# Side-chain changes in a helical minibinder against a cupin domain

The target was a cupin type-2 domain-containing protein from Alphaproteobacteria, and the sequence used may represent a single domain of it.

Target sequence: MRIMRFEDARSYDAADHFGMHGLRLFPPVGEEPQGGALICGVSHFLPGGGAQMKASPRVRFYFLLSGEITIGTNGSADILKKNDSCMIPPGEQRSILNHTNDVATMLVVIAEE

Starting binder, 63 residues: SETEQIIELLEHNLSTLQEMLAAVEAEIEREGGSEEDEQQARQLRMQIRIIESQIERNRAELS

Predicted complex (target, then binder):
Amino acid sequence: MRIMRFEDARSYDAADHFGMHGLRLFPPVGEEPQGGALICGVSHFLPGGGAQMKASPRVRFYFLLSGEITIGTNGSADILKKNDSCMIPPGEQRSILNHTNDVATMLVVIAEE
Amino acid sequence: SETEQIIELLEHNLSTLQEMLAAVEAEIEREGGSEEDEQQARQLRMQIRIIESQIERNRAELS
């Protein structure tokens, strides 16, 4: 069993994100993910922060811990609110925008294949 | 004020989105847009409109 204390989580940069502070939980920054493992992080989106429309070869799971965000997909958009979640299959594009005046905090889990 | 600080953040993020859109549009013009590039541009335009509306709401609160 491994525990990540939140105060020990290290920040990382994500391409195509803006107005966002990302913290890596697992694997910790500097460790390589193992096959079949999860990549886990927490994203803090400032007001008007988000991510450009982009696809991933990996499944992405989002769980909103606080605030609200707009998630866009091909031809549509929906709002995630606190305690909502979404699953984005491989190859599906998504965009993210914090449309509120509050920081939005989101758990991000990516399944390593 | 808190509202003025939020507007500054939104304006900064708006500028970043505008730069991203300009980069995508330049790529489309230079090499012909893929379906993915055109979708990226549409989504960036949507995000820009949302953030502009957010700025307007915050500015109305100051008046």

All structures and all changes in binding described here came from computation, and none was measured.

The starting binder laid two helices across a surface of strands and loops. Helix 1 faced the target's loops, with binder L10 against P47 and binder N13, T16, L17 and M20 gathered around F18. Helix 2 ran from the target's Q93 and M53, along the strand carrying S95, I96 and L97, to the loop formed by H99, T100 and N101. Each step was made on the best design so far and compared with it.

## Step 1. I51→Y

Binder I51, in helix 2, packed against the target's G48. With tyrosine in its place, the design was predicted to bind far worse, and no reliable placement on the target emerged. A glycine lets a neighbouring helix approach closely, so the space may have been too shallow for an aromatic ring. Isoleucine was retained.

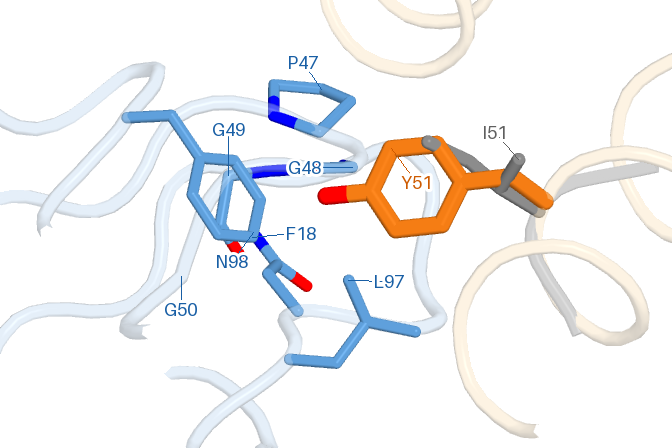
I51→Y laid onto the earlier pose near target P47, G48 and L97, with the old side chain in gray, the new one in orange and target residues in blue. In every panel, a dashed line is a polar contact in that particular model; only those that persist from model to model count as bonds in the text.

## Step 2. L17→R/Q43→N/Q47→E

Binder L17 lay against target F18. In helix 2, Q43 touched M53 and hydrogen-bonded to S95 and the backbone of T73, while Q47 packed on L97 and bonded to the backbone of I96. The three changes brought a large predicted loss and left the binding mode uncertain. Two introduced charge beside hydrophobic target residues and the third shortened a hydrogen-bonding side chain, so any could have been responsible. None was kept.

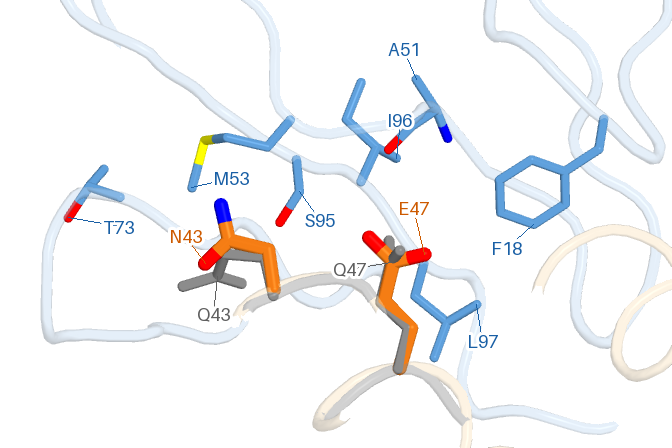
Q43→N and Q47→E laid onto the earlier pose, near target M53, T73, S95, I96 and L97.

## Step 3. N58→L

Late in helix 2, binder N58 formed a hydrogen bond with target N101. Predicted binding was essentially unchanged by leucine. The new side chain packed against N101, while binder Q43 lost its bond to T73 and Q54 lost its contact with H99 and its bond to T100. The hydrogen bond at position 58 thus seemed replaceable by nonpolar contact, though without benefit, and asparagine stayed.

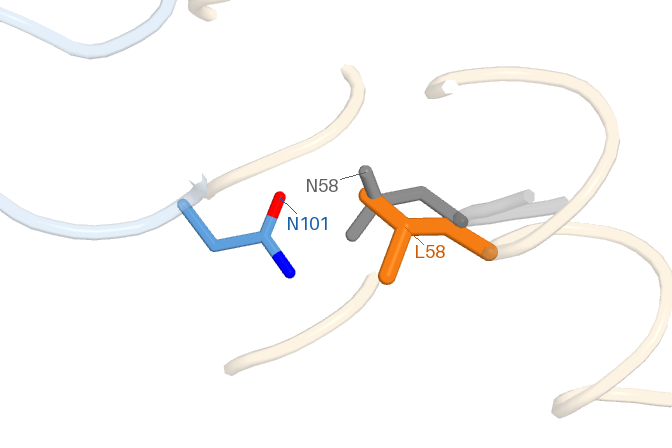
N58→L beside target N101.

## Step 4. L9→S

Binder L9, in helix 1, only grazed the target's L46 and P47. The serine variant was predicted to bind far more tightly and became the best design so far. S9 packed against P47 and hydrogen-bonded to its backbone. A loop's exposed backbone offers polar partners that leucine cannot use, and a short hydroxyl side chain probably suited this close approach. The gain came even though binder Q54 gave up its contacts with H99 and T100.

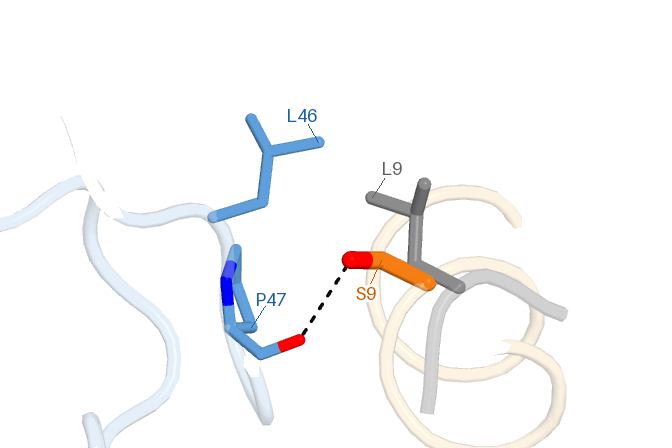
L9→S beside target L46 and P47.

## Step 5. I6→V/M20→A/Q43→M

Binder I6 rested on target N101, M20 on F18 and Q52, and Q43 on M53 and S95, with a hydrogen bond to the latter. The combination made no appreciable difference to predicted binding and was not adopted. V6 reached both P47 and N101, A20 lost F18 and scarcely met Q52, and M43 packed against M53, G72 and S95 without the hydrogen bond. Each change may have been harmless, or a gain at one position may have masked a loss at another.

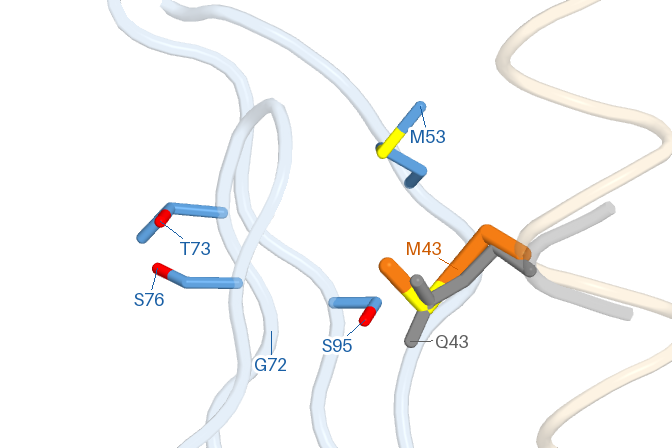
Q43→M among target M53, G72 and S95.

## Step 6. L17→F/E36→D/I51→V

Binder L17 contacted target F18, E36 hydrogen-bonded to Q93, and I51 now lay against both G48 and L97. This variant was predicted to bind much more weakly, with no dependable pose, and was discarded. A larger ring beside F18 could have crowded the interface, valine could have left a gap over L97, and aspartate could have fallen short of Q93. The result did not distinguish among these explanations.

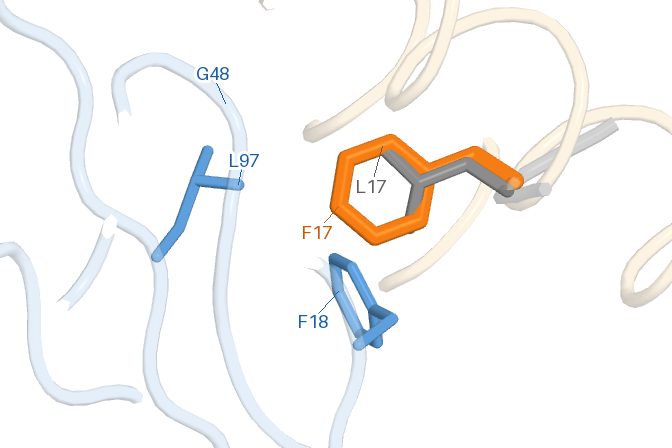
L17→F laid onto the earlier pose, near target F18, G48 and L97.

## Step 7. I6→H

Near the start of helix 1, binder I6 packed against target N101. Histidine produced a large predicted loss, and the binder adopted a different pose. There H6 hydrogen-bonded to target S11 and touched Y12 and D13, well outside the original site. The new hydrogen bond was therefore no sign of improvement, and the polar ring may have fitted poorly where a compact aliphatic group had been. I6 remained.

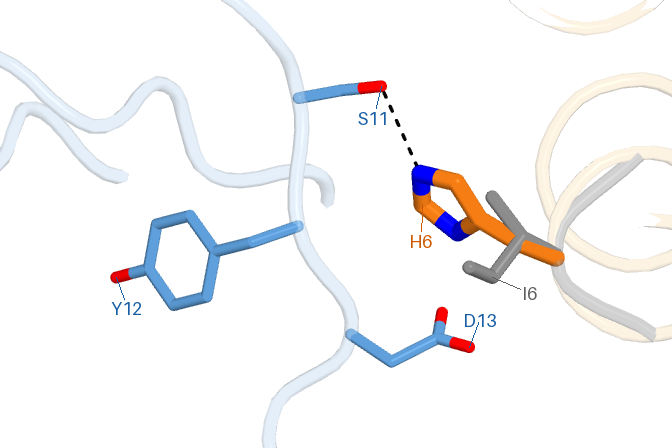
I6→H near target S11, Y12 and D13, with the old binder laid onto the new pose.

## Step 8. I6→V/L10→I/Q40→K

Binder I6 touched target N101, L10 packed on P47, and Q40 hydrogen-bonded to the backbone of M53. Together the changes were predicted to make binding far worse, and they were dropped. V6 and I10 both contacted P47, but binder S9 no longer packed against it, and K40 merely brushed Q52 and M53. Since V6 had appeared without a net penalty in step 5, altered packing around P47 from I10 or the lost bond at position 40 seemed likelier causes, although neither was isolated.

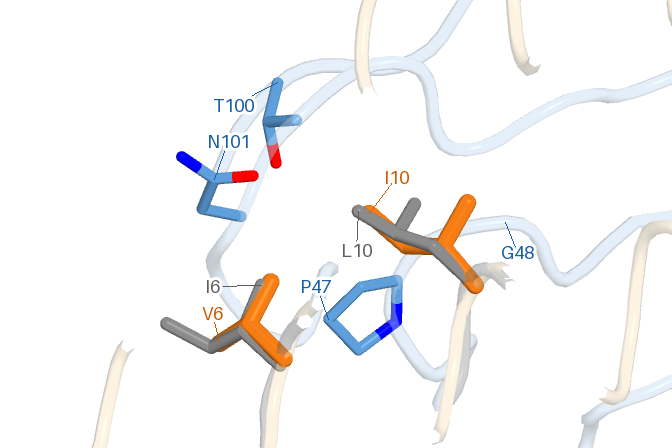
L10→I and I6→V near target P47, G48 and N101.

## Step 9. T16→K/E25→Q/Q43→M

Binder T16 lay against target F18, E25 had no persistent target contact, and Q43 packed on M53 and S95 while hydrogen-bonding to S95. The result was a predicted gain, and all three changes entered the best design so far. K16 still packed on F18, Q25 remained out of contact, M43 lay against M53 and G72, and binder N13 gained a contact with G49.

Lysine's long side chain can cover an aromatic ring, and methionine is a natural neighbour for another methionine. Either might have helped, as might the shift towards positive charge. No single change could be credited, particularly as M43 had brought no net gain in the combination of step 5.

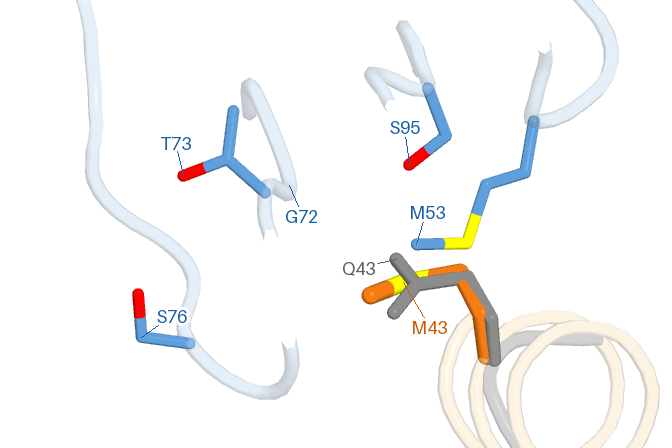
Q43→M near target M53, G72 and S95.

## Step 10. Q39→M/Q47→Y/I51→L

Along helix 2, binder Q39 made only marginal contact with target M53, Q47 packed on L97, and I51 touched G48 and L97. The variant was predicted to bind worse and was set aside. Yet its interface looked richer: M39 reached N74 and G75, M43 also met G75, and Y47 packed on S95 and L97 while hydrogen-bonding to S95 and the backbone of G72. L51 kept the partners of isoleucine. These contacts did not explain the loss.

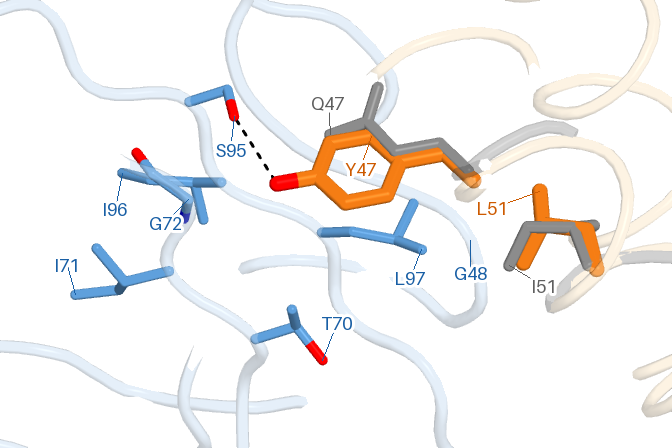
Q47→Y and I51→L near target G48, G72, S95 and L97.

## Step 11. L17→I

Binder L17 was one of the helix 1 residues surrounding target F18. Its isomer isoleucine was predicted to bind more weakly, so leucine stayed. I17 still touched F18, which suggested a problem of shape, since isoleucine branches closer to the backbone and sits less comfortably in a helix. The arginine and phenylalanine variants of steps 2 and 6 were consistent with a preference for leucine, though both carried other changes.

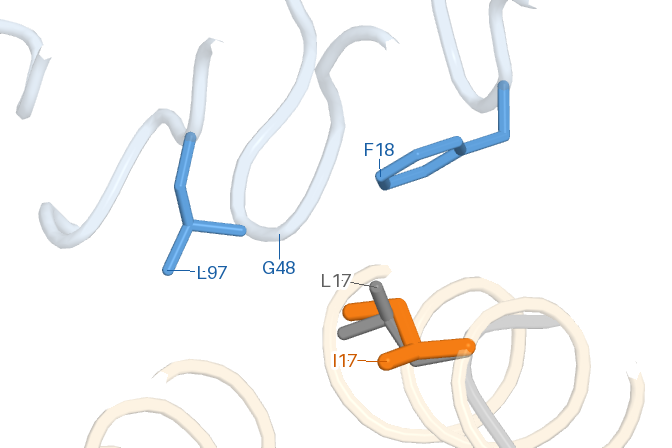
L17→I near target F18, G48 and L97.

## Step 12. N58→D

Binder N58 still hydrogen-bonded to target N101. Aspartate, similar in shape but negatively charged, gave a predicted loss and was not kept. D58 preserved the bond, and binder I6 even gained contact with P47. Because uncharged leucine had been tolerated without that bond, the cost plausibly lay in bringing a carboxylate to the interface.

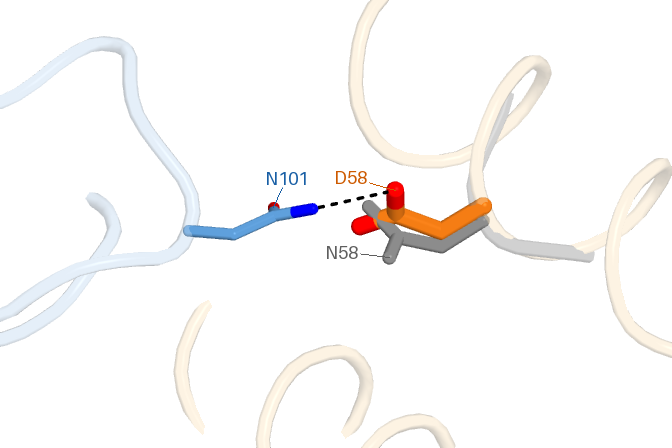
N58→D beside target N101.

## Step 13. E36→D

By this stage binder E36, early in helix 2, only brushed target Q93. Shortening it to aspartate left predicted binding about the same. D36 was equally marginal in its contact, suggesting that this end of the helix contributed little and that the loss in step 6 more likely arose from L17→F or I51→V. Glutamate was retained.

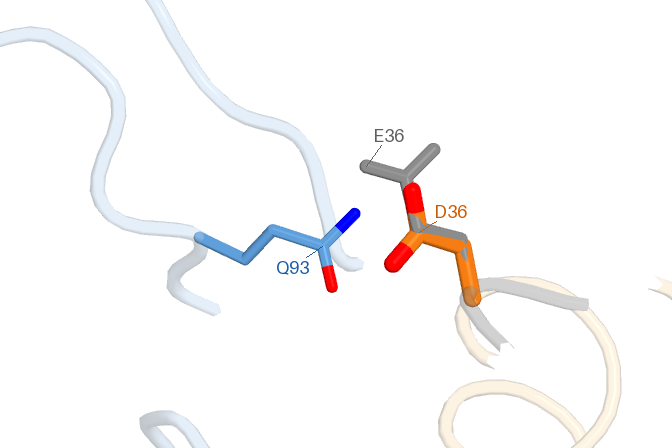
E36→D near target Q93.

## Step 14. E56→A

Binder E56, in helix 2, had no lasting contact with the target. The alanine variant was predicted to bind about as well and was not carried forward. A56 likewise touched no target residue consistently, so neither the length nor the charge of this side chain appeared to matter much.

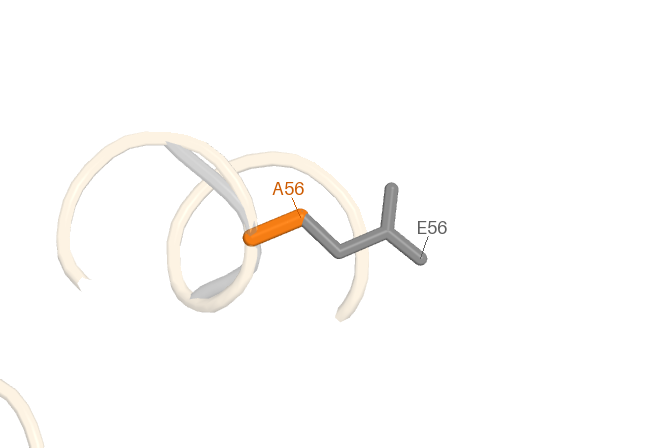
E56→A, with no target residue close enough to be drawn.

## Step 15. N58→H

The hydrogen bond from binder N58 to target N101 was again the contact at stake. With histidine, the design was predicted to bind far worse and could not be placed with confidence. Histidine can form hydrogen bonds, but its rigid ring may not have fitted here. Taken with the leucine and aspartate results, this pointed to an uncharged, non-aromatic side chain, and N58 was kept.

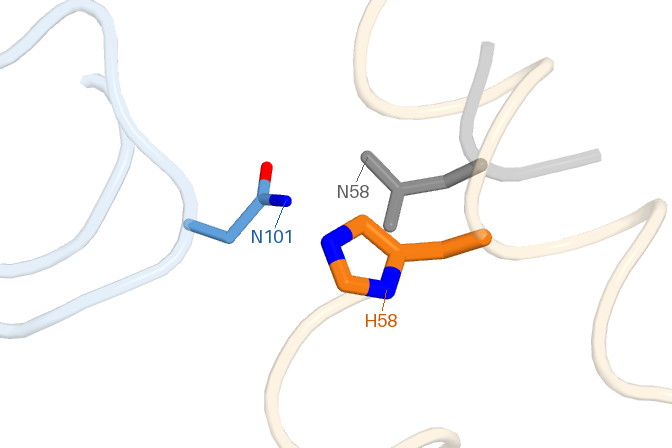
N58→H near target N101.

## Step 16. I6→V

Binder I6, which packed against target N101, was this time changed to valine alone. The prediction showed neither gain nor loss, and isoleucine stayed. V6 touched P47 as well as N101. The position apparently accepted either branched aliphatic residue, unlike histidine, which strengthened the inference that L10→I or Q40→K lay behind the loss in step 8.

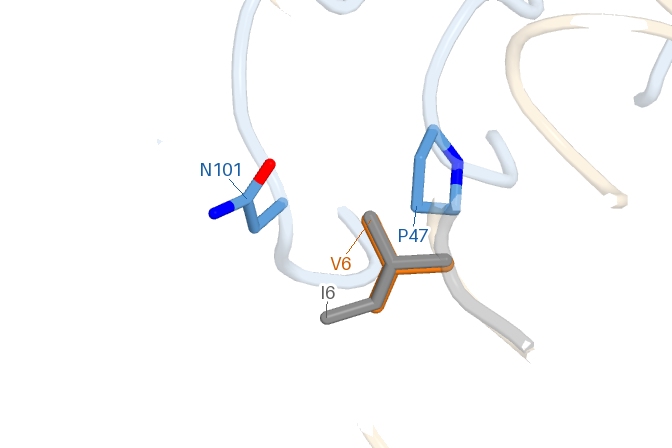
I6→V beside target P47 and N101.

## Step 17. Q54→M

Binder Q54, in helix 2, now hydrogen-bonded to target N101. Methionine led to a large predicted loss and was rejected. M54 packed on H99 and T100, but the bond was gone. Elsewhere, binder N13 and Q47 gained bonds to the backbones of G48 and I96, while S9, N13 and K16 lost packing against P47, G49 and F18, respectively. The glutamine amide may therefore have helped to seat the whole binder, including helix 1.

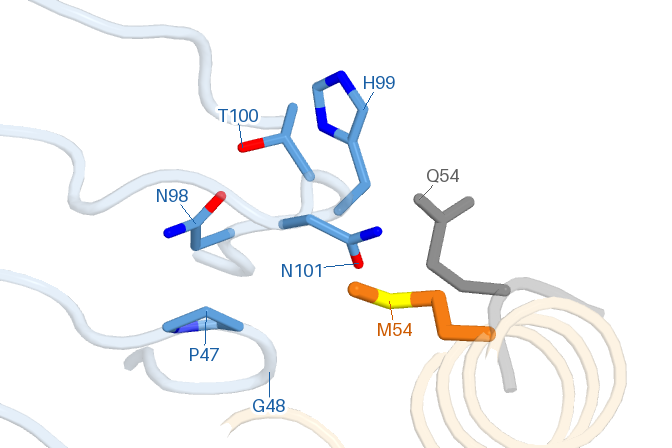
Q54→M near target H99, T100 and N101.

## The final design and what the target favoured

The best design overall was that of step 9, which differed from the start by L9→S/T16→K/E25→Q/Q43→M. It was predicted to bind far better than the starting binder, and its interface was modelled with confidence.

Final binder: SETEQIIESLEHNLSKLQEMLAAVQAEIEREGGSEEDEQQARMLRMQIRIIESQIERNRAELS

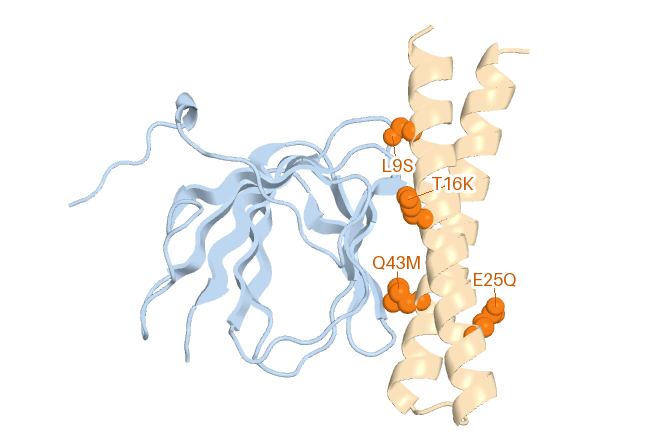
The final complex, with the target in pale blue, the binder in pale orange and the side chains that differ from the start as orange spheres.

On helix 1, the predictions favoured a small hydrogen-bonding residue at position 9, where serine met the backbone of target P47 and gave the only predicted gain attributable to one change. Isoleucine or valine suited position 6. Binder L10 covered P47, and N13, which was never varied, bonded to the backbones of G19 and P47. Target F18 was enclosed by binder N13, K16, L17 and M20, with leucine preferred over isoleucine at position 17.

On helix 2, the favoured design placed M43 against target M53 and G72, and Q47, I50 and I51 over L97, although methionine's own contribution remained unresolved. Target N101 was best met by glutamine at position 54 and an uncharged, non-aromatic residue at 58. Positions 36 and 56 tolerated the changes tried.

The predictions argued against rings at positions 6, 51 and 58, a negative charge at 58, and methionine in place of the amide at 54. They favoured side chains that fitted closely around F18, P47, L97 and N101, and additional contacts alone did not ensure better predicted binding.